# Fitting a minibinder to a Nostocaceae HPt domain

How can a small protein cover a surface where oily side chains lie among hydroxyl groups and charges? Burying nonpolar atoms is generally favorable, but a polar group that loses its water needs a new partner. The largely helical site on this target, an HPt domain-containing protein from Nostocaceae, presents that problem to a 93-residue minibinder. All structures and binding effects here are computed from modelled interfaces, not measured.

Target sequence: MDEISKAEVLSNVLDAIALNELKDTICNNIVEEFIQIIDTYLEDTPQRLRSLSNAIIHGNAKTLQLEAHSLKSSSAIVGAKKLSLLCKQLEKLGRDGNINDAVLLVSQAMAEYVQVEAALQWECKVQHS

Starting binder: SIEEKVEEIMEFFKKAIKDLDDFNDFVDDPELGKALEKMILELLKAKTDEEKQKAFEKEKGKILDLVKDDEEKAAFIASMLELIGQALGVPLN

The two are predicted to dock like this:
Amino acid sequence: MDEISKAEVLSNVLDAIALNELKDTICNNIVEEFIQIIDTYLEDTPQRLRSLSNAIIHGNAKTLQLEAHSLKSSSAIVGAKKLSLLCKQLEKLGRDGNINDAVLLVSQAMAEYVQVEAALQWECKVQHS
Amino acid sequence: SIEEKVEEIMEFFKKAIKDLDDFNDFVDDPELGKALEKMILELLKAKTDEEKQKAFEKEKGKILDLVKDDEEKAAFIASMLELIGQALGVPLN
């Protein structure tokens, strides 16, 4: 898959409008600020996904709700809309105390993050160029 | 103007993070909304990483003090303030 085709596929993972708003409004079109925000997200998110899984294992609905809320919000900011919507559902399940139904959704969030990570790394590579 | 920029940043975060009643209550509460605008303003005025960190911790403390009686709400707001601070360039420790 050539670089143009890969960028087009990966852009379906990320909300381009949200990314442009982040770059313009928050980063003031300064590449280093954009890269720092993305790097922080990529550093933090695996830990939050592990916390979601641990909350399910330990039956901790409050932790599930809080961690899902945080990941929902950070994912929306970087344009990871599908991951954000999965986290919104996880947040509701945590609020409702429904740990059992969260297992599949955490699995789906982890799979979606693989795509999000690749897309964001590509966005950072293009900005360096 | 810096005031217009604060409003643009407030609207960005409102649009991005508007999913729970407690966050909606946070941004629409006159006292809490003004405190968040103040934090954003001080972060925009800060010129060094040290100034940003100091302003962030000071304004975060004021905001969390306003909600300290509701532990669950304070936890949600603290999480959101960390995200906002990181997005606005507050240094990681």

Each variant makes one mutation in the parent sequence, meaning the best binder so far, and is compared with it.

## The central patch and a neighboring loop

Binder M80, in helix 5, rests against target H69 and S73. What does M80R do?

Result: Computed binding goes down sharply, and the variant has no reliable bound pose. Arginine probably brings a charge into a sheltered spot with nothing to compensate for it.

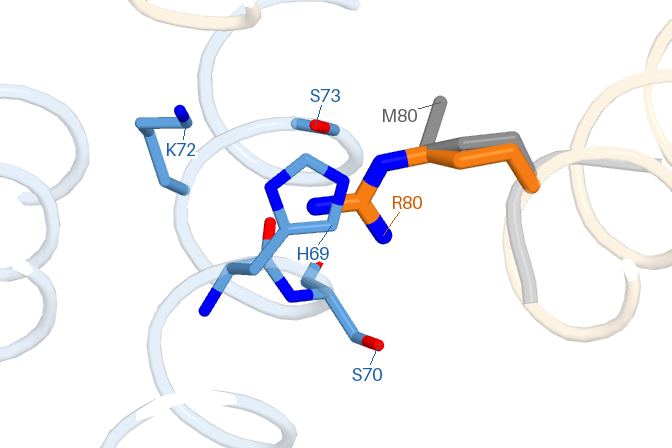
M80R laid onto the parent's pose near target H69 and S73, with the old side chain gray, the new one orange and target residues blue. These views use one predicted model apiece and draw its polar contacts as dashes; the discussion ignores those that don't recur across predictions.

Binder F12, in helix 1, lies among target E21, L22, I26 and I77. How does F12Y fare?

Result: Predicted affinity is far lower, and the binder cannot be placed with confidence. The added hydroxyl may be costly to bury in this mostly nonpolar patch, at least with the rest of the interface as it stands.

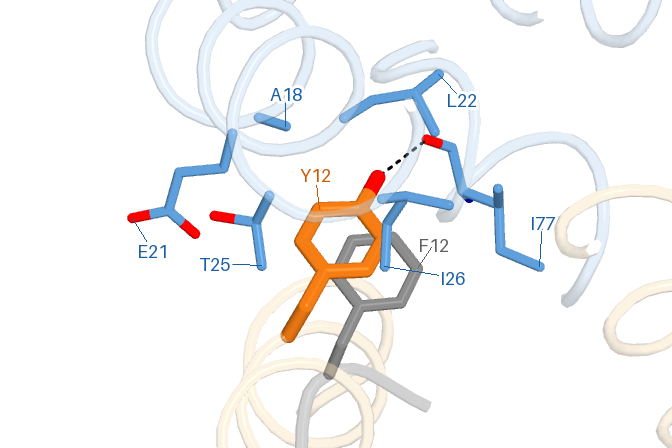
F12Y among target E21, L22, I26 and I77.

Binder D19, in a loop, forms a salt bridge with target K88. What follows from D19Q?

Result: The mutation is predicted to destabilize the complex greatly, leaving no dependable pose. Glutamine can hydrogen-bond but is neutral, which suggests that the negative charge matters here.

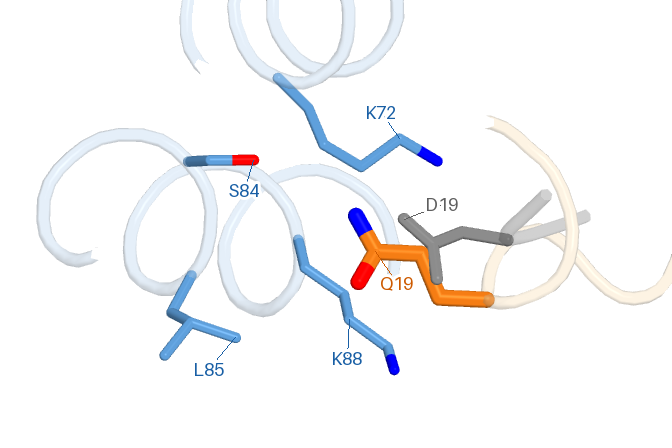
D19Q laid onto the parent's pose near target K72 and K88.

Binder I17, in helix 1, touches target S73. What happens when I17L moves the side chain's branch point?

Result: Computed binding goes up, and this variant becomes the parent sequence. L17 keeps target S73 and also reaches I77, while binder F12 gains contact with target T25. Leucine's shape seems to suit this surface better.

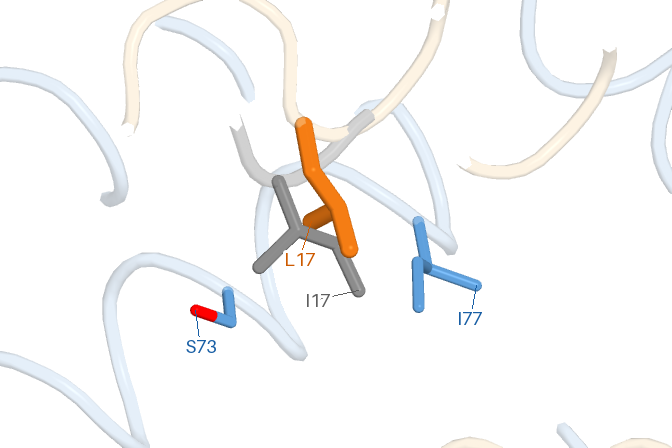
I17L beside target S73 and I77.

## Along helices 1 and 5

Binder S79, in helix 5, hydrogen-bonds to target S70. What is the effect of S79G?

Result: Predicted affinity is lower. G79 makes no consistent contact with the target. The lost hydrogen bond is a likely cause, and glycine may also loosen the helix.

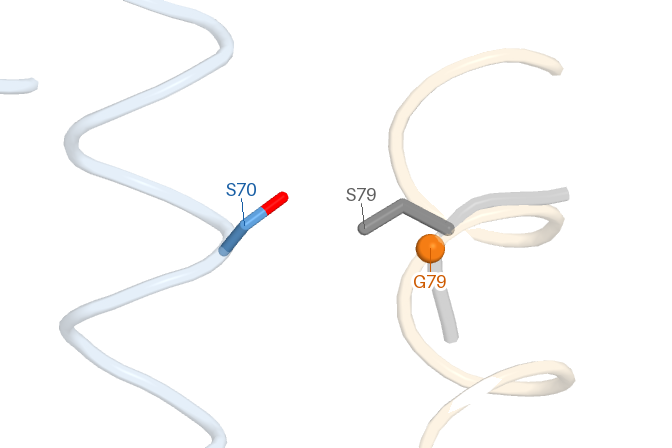
S79G opposite target S70.

Binder F12 now contacts target E21, L22, T25, I26 and I77. What comes of F12K?

Result: The change is predicted to be very harmful, and no trustworthy pose emerges. Lysine could in principle pair with target E21, but that apparently cannot replace a broad ring against the nonpolar side chains.

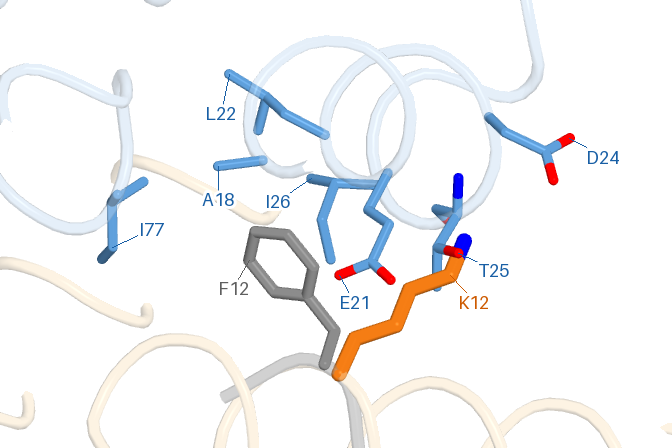
F12K laid onto the parent's pose near target E21, L22, I26 and I77.

Binder A75, in helix 5, only grazes target L66. How does A75V compare?

Result: Computed binding is about the same, so the parent sequence keeps alanine. V75 does settle against target L66, but the closer contact seems to add little.

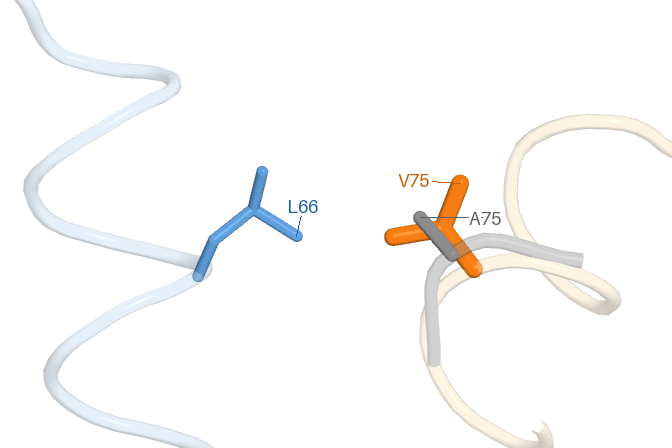
A75V next to target L66.

Binder I9, in helix 1, leans on target I26. What does I9Y bring?

Result: Predicted affinity is much lower, and the bound arrangement becomes uncertain. Tyrosine may be too long or too polar for the space that isoleucine fills.

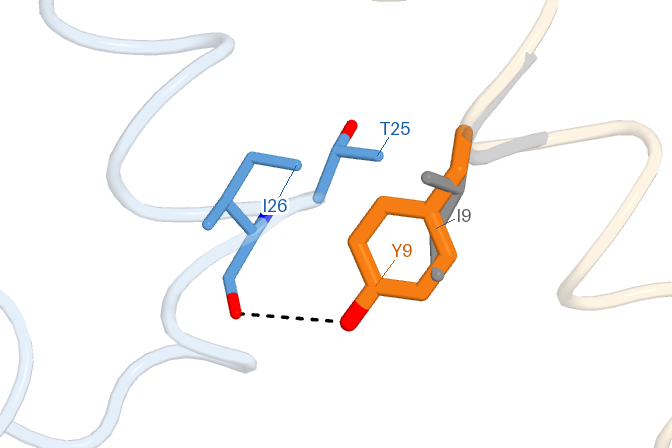
I9Y near target T25 and I26.

## Helix 5 and the surface around target H69

In the current parent sequence, binder M80 contacts only target H69. What happens with M80Y?

Result: Computed binding goes up by a large margin, and the mutation joins I17L in the parent sequence. Y80 lies against target H69 and S73. An uncharged ring with a polar tip plausibly covers this surface better than methionine, without the charge that arginine brings. The gain comes even though binder K18 now sits near the like charge of target K81.

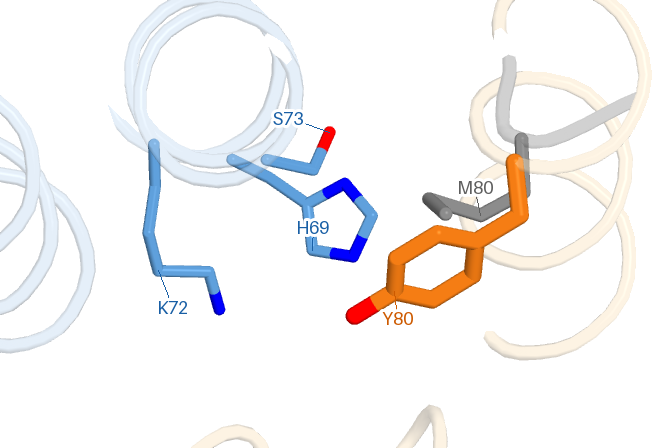
M80Y with target H69, K72 and S73.

Binder F76, a helical turn away, sits against target Q65, L66 and H69. What does F76Y change?

Result: It is predicted to stabilize the complex and is carried forward. Y76 retains the ring's contacts, adds packing against target E91, and hydrogen-bonds to target Q65, E91 and R95. The hydroxyl probably helps because polar partners lie within reach. Elsewhere, binder K15 gains packing against target E21, as does binder A75 against target L66.

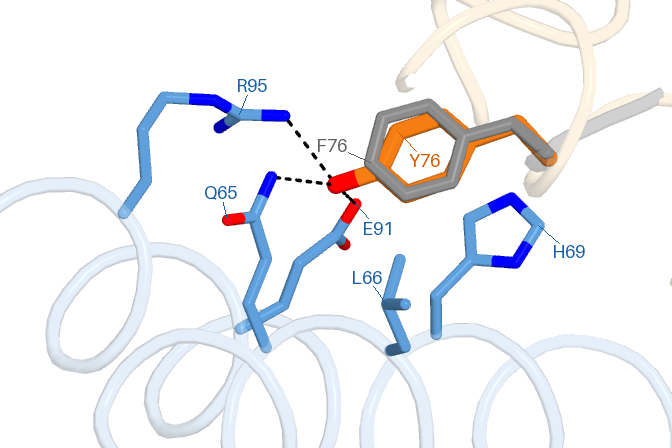
F76Y among target Q65, L66, H69, E91 and R95.

Binder L83, further along helix 5, covers target S73, S74 and I77. How does L83H fare?

Result: Predicted affinity is essentially unchanged, and leucine stays. H83 hydrogen-bonds to target S70 and S73 and still touches S74, but neither it nor binder L17 contacts target I77. The new polar bonds may roughly offset the lost packing.

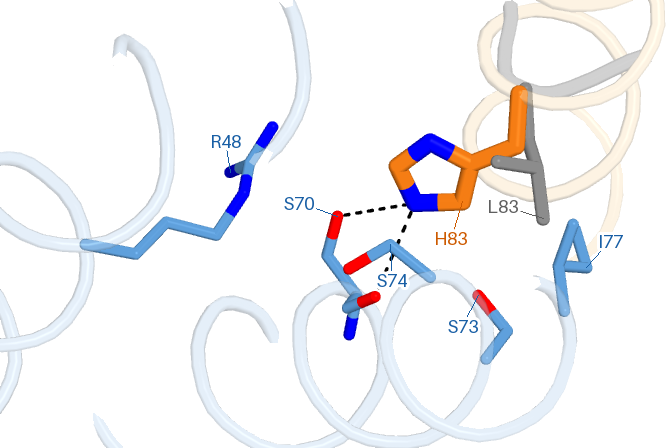
L83H near target S70, S73, S74 and I77.

## The interface core and its flanks

Binder K15, in helix 1, lies along target E21 and forms a salt bridge with it. What does K15R do?

Result: The swap is predicted to be harmless but no real help, and it is not kept. R15 preserves the salt bridge without the packing, so either positive side chain appears adequate.

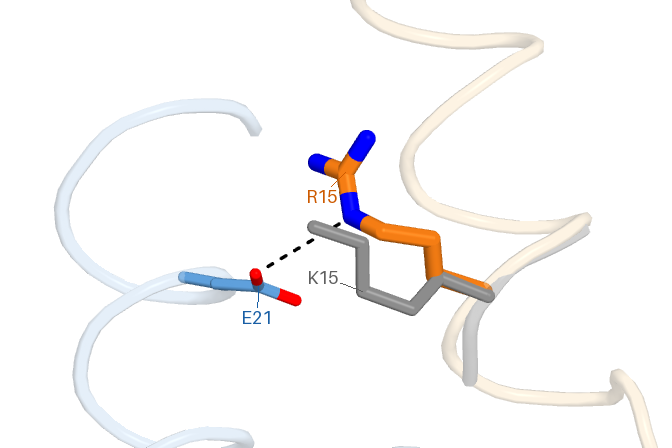
K15R beside target E21.

Binder A75 now rests against target L66. What is the effect of A75M?

Result: Computed binding holds about level, and the parent sequence is unchanged. M75 touches the same target leucine and finds no other partner. As with valine, extra bulk seems to offer little here.

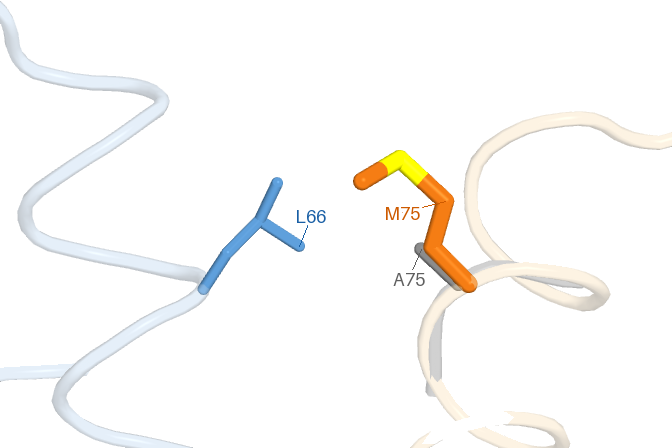
A75M next to target L66.

Binder L17 contacts target S73 and I77. What follows from L17K?

Result: Predicted affinity is far lower, with no convincing pose for the complex. A charged amine is probably a poor neighbor for target I77, in a spot that accepts isoleucine and favors leucine.

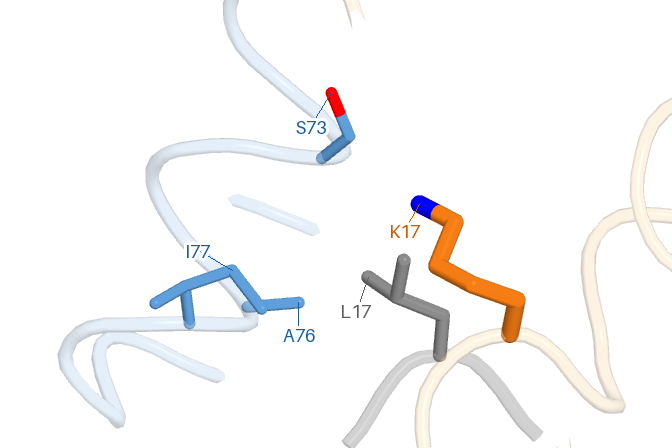
L17K laid onto the parent's pose near target S73, A76 and I77.

Binder F12 still lies among target E21, L22, T25, I26 and I77. What does F12Y do in a parent sequence carrying L17, Y76 and Y80?

Result: This time computed binding is about the same, and phenylalanine is retained. Y12 keeps all of those contacts, and binder L92 gains one with target T40. The local contacts do not explain the contrast with the earlier F12Y variant. One possibility is that an interface better supported elsewhere can accommodate the hydroxyl.

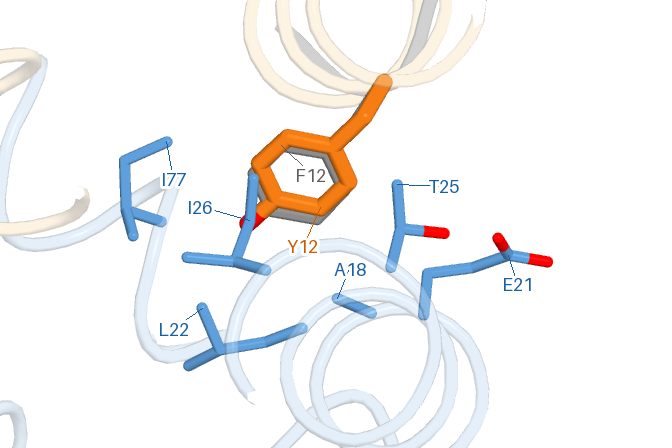
F12Y with target E21, L22, T25, I26 and I77.

Binder S79 retains its hydrogen bond to target S70. How does S79F compare?

Result: The mutation is predicted to destabilize the complex severely. F79 presses against target R48, S70 and S73, but the hydrogen bond is gone. Binder F12 also loses target I77, and binder A75 loses target L66, as though the ring wedges the proteins apart. Together with S79G, this points to a need for a small polar side chain.

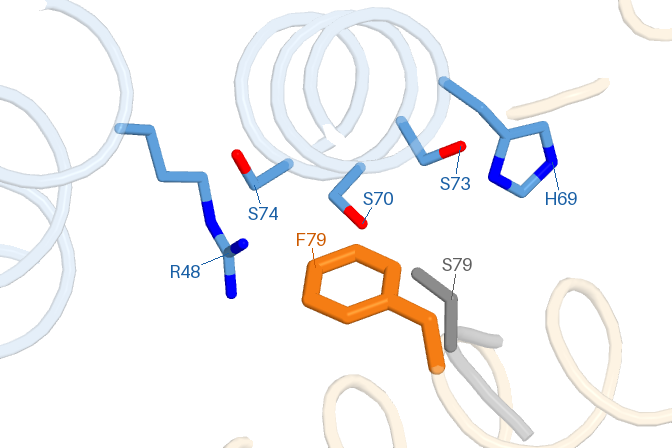
S79F near target R48, S70 and S73.

## The start of helix 1

Binder K5 hydrogen-bonds to target N28 and to the backbone of target T25. What comes of K5Y?

Result: Computed binding goes down steeply. Y5 keeps the backbone bond but not the one to target N28. Across the interface, binder E72 loses its salt bridge with target K62, and binder A75 parts from target L66. The ring may therefore shift how the whole binder sits.

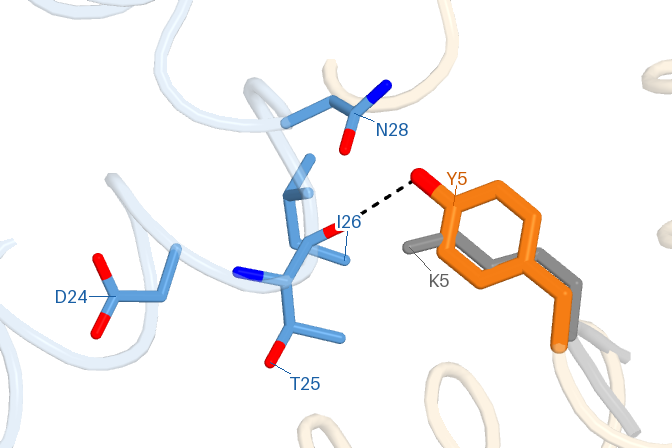
K5Y near target T25 and N28.

Binder E8 only brushes target T25. What happens when E8K reverses its charge?

Result: Predicted affinity hardly moves, and the mutation is not adopted. K8 remains at the fringe of target T25, while binder K5 loses its hydrogen bonds to the target and binder K15 loses its packing against target E21. Those losses seem to cost little, so a missing hydrogen bond alone is unlikely to explain K5Y.

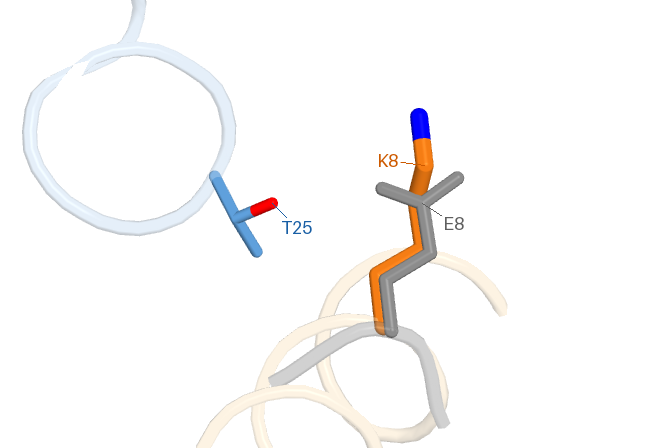
E8K beside target T25.

## The whole interface

The best design combines I17L, F76Y and M80Y. Its predicted affinity is far higher than that of the starting binder, and its interface is modelled with confidence.

Final binder: SIEEKVEEIMEFFKKALKDLDDFNDFVDDPELGKALEKMILELLKAKTDEEKQKAFEKEKGKILDLVKDDEEKAAYIASYLELIGQALGVPLN

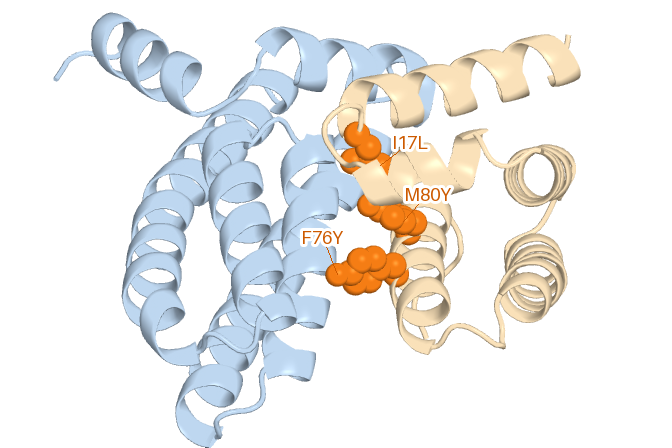
The whole final complex, with the target pale blue, the binder pale orange and the side chains that differ from the start as orange spheres.

What does this target want from a binder?

Over target L22, I26 and I77, the predictions favor well-fitted nonpolar side chains. Binder I9, F12, F13 and L17 supply them from helix 1, joined by L83 and L88 from helix 5. Leucine is preferred to isoleucine at binder position 17. Phenylalanine is the safer choice at position 12, where tolerance of tyrosine depends on the rest of the sequence.

Around target H69, they favor aromatic rings with polar tips. In the final model, binder Y80 both rests on target H69 and hydrogen-bonds to it, while binder Y76 bonds to target Q65, E91 and R95. Between these tyrosines, binder position 79 does best as a small serine bonded to target S70.

At the edges, the predictions favor keeping binder K5 and D19, and accept lysine or arginine at position 15, opposite target E21. The case for D19 comes from the starting binder, since in the final model it meets target K88 through a backbone hydrogen bond instead of a salt bridge. Binder positions 8, 75 and 83 tolerate the substitutions tried, with no clear gain.

The binder changes that the predictions disfavor are positive charge at positions 12, 17 and 80, bulky rings at 5, 9 and 79, and glycine at 79. Extra contact alone does not raise computed binding. The gains come with side chains that appear to match both the shape and the polarity of the surface they face.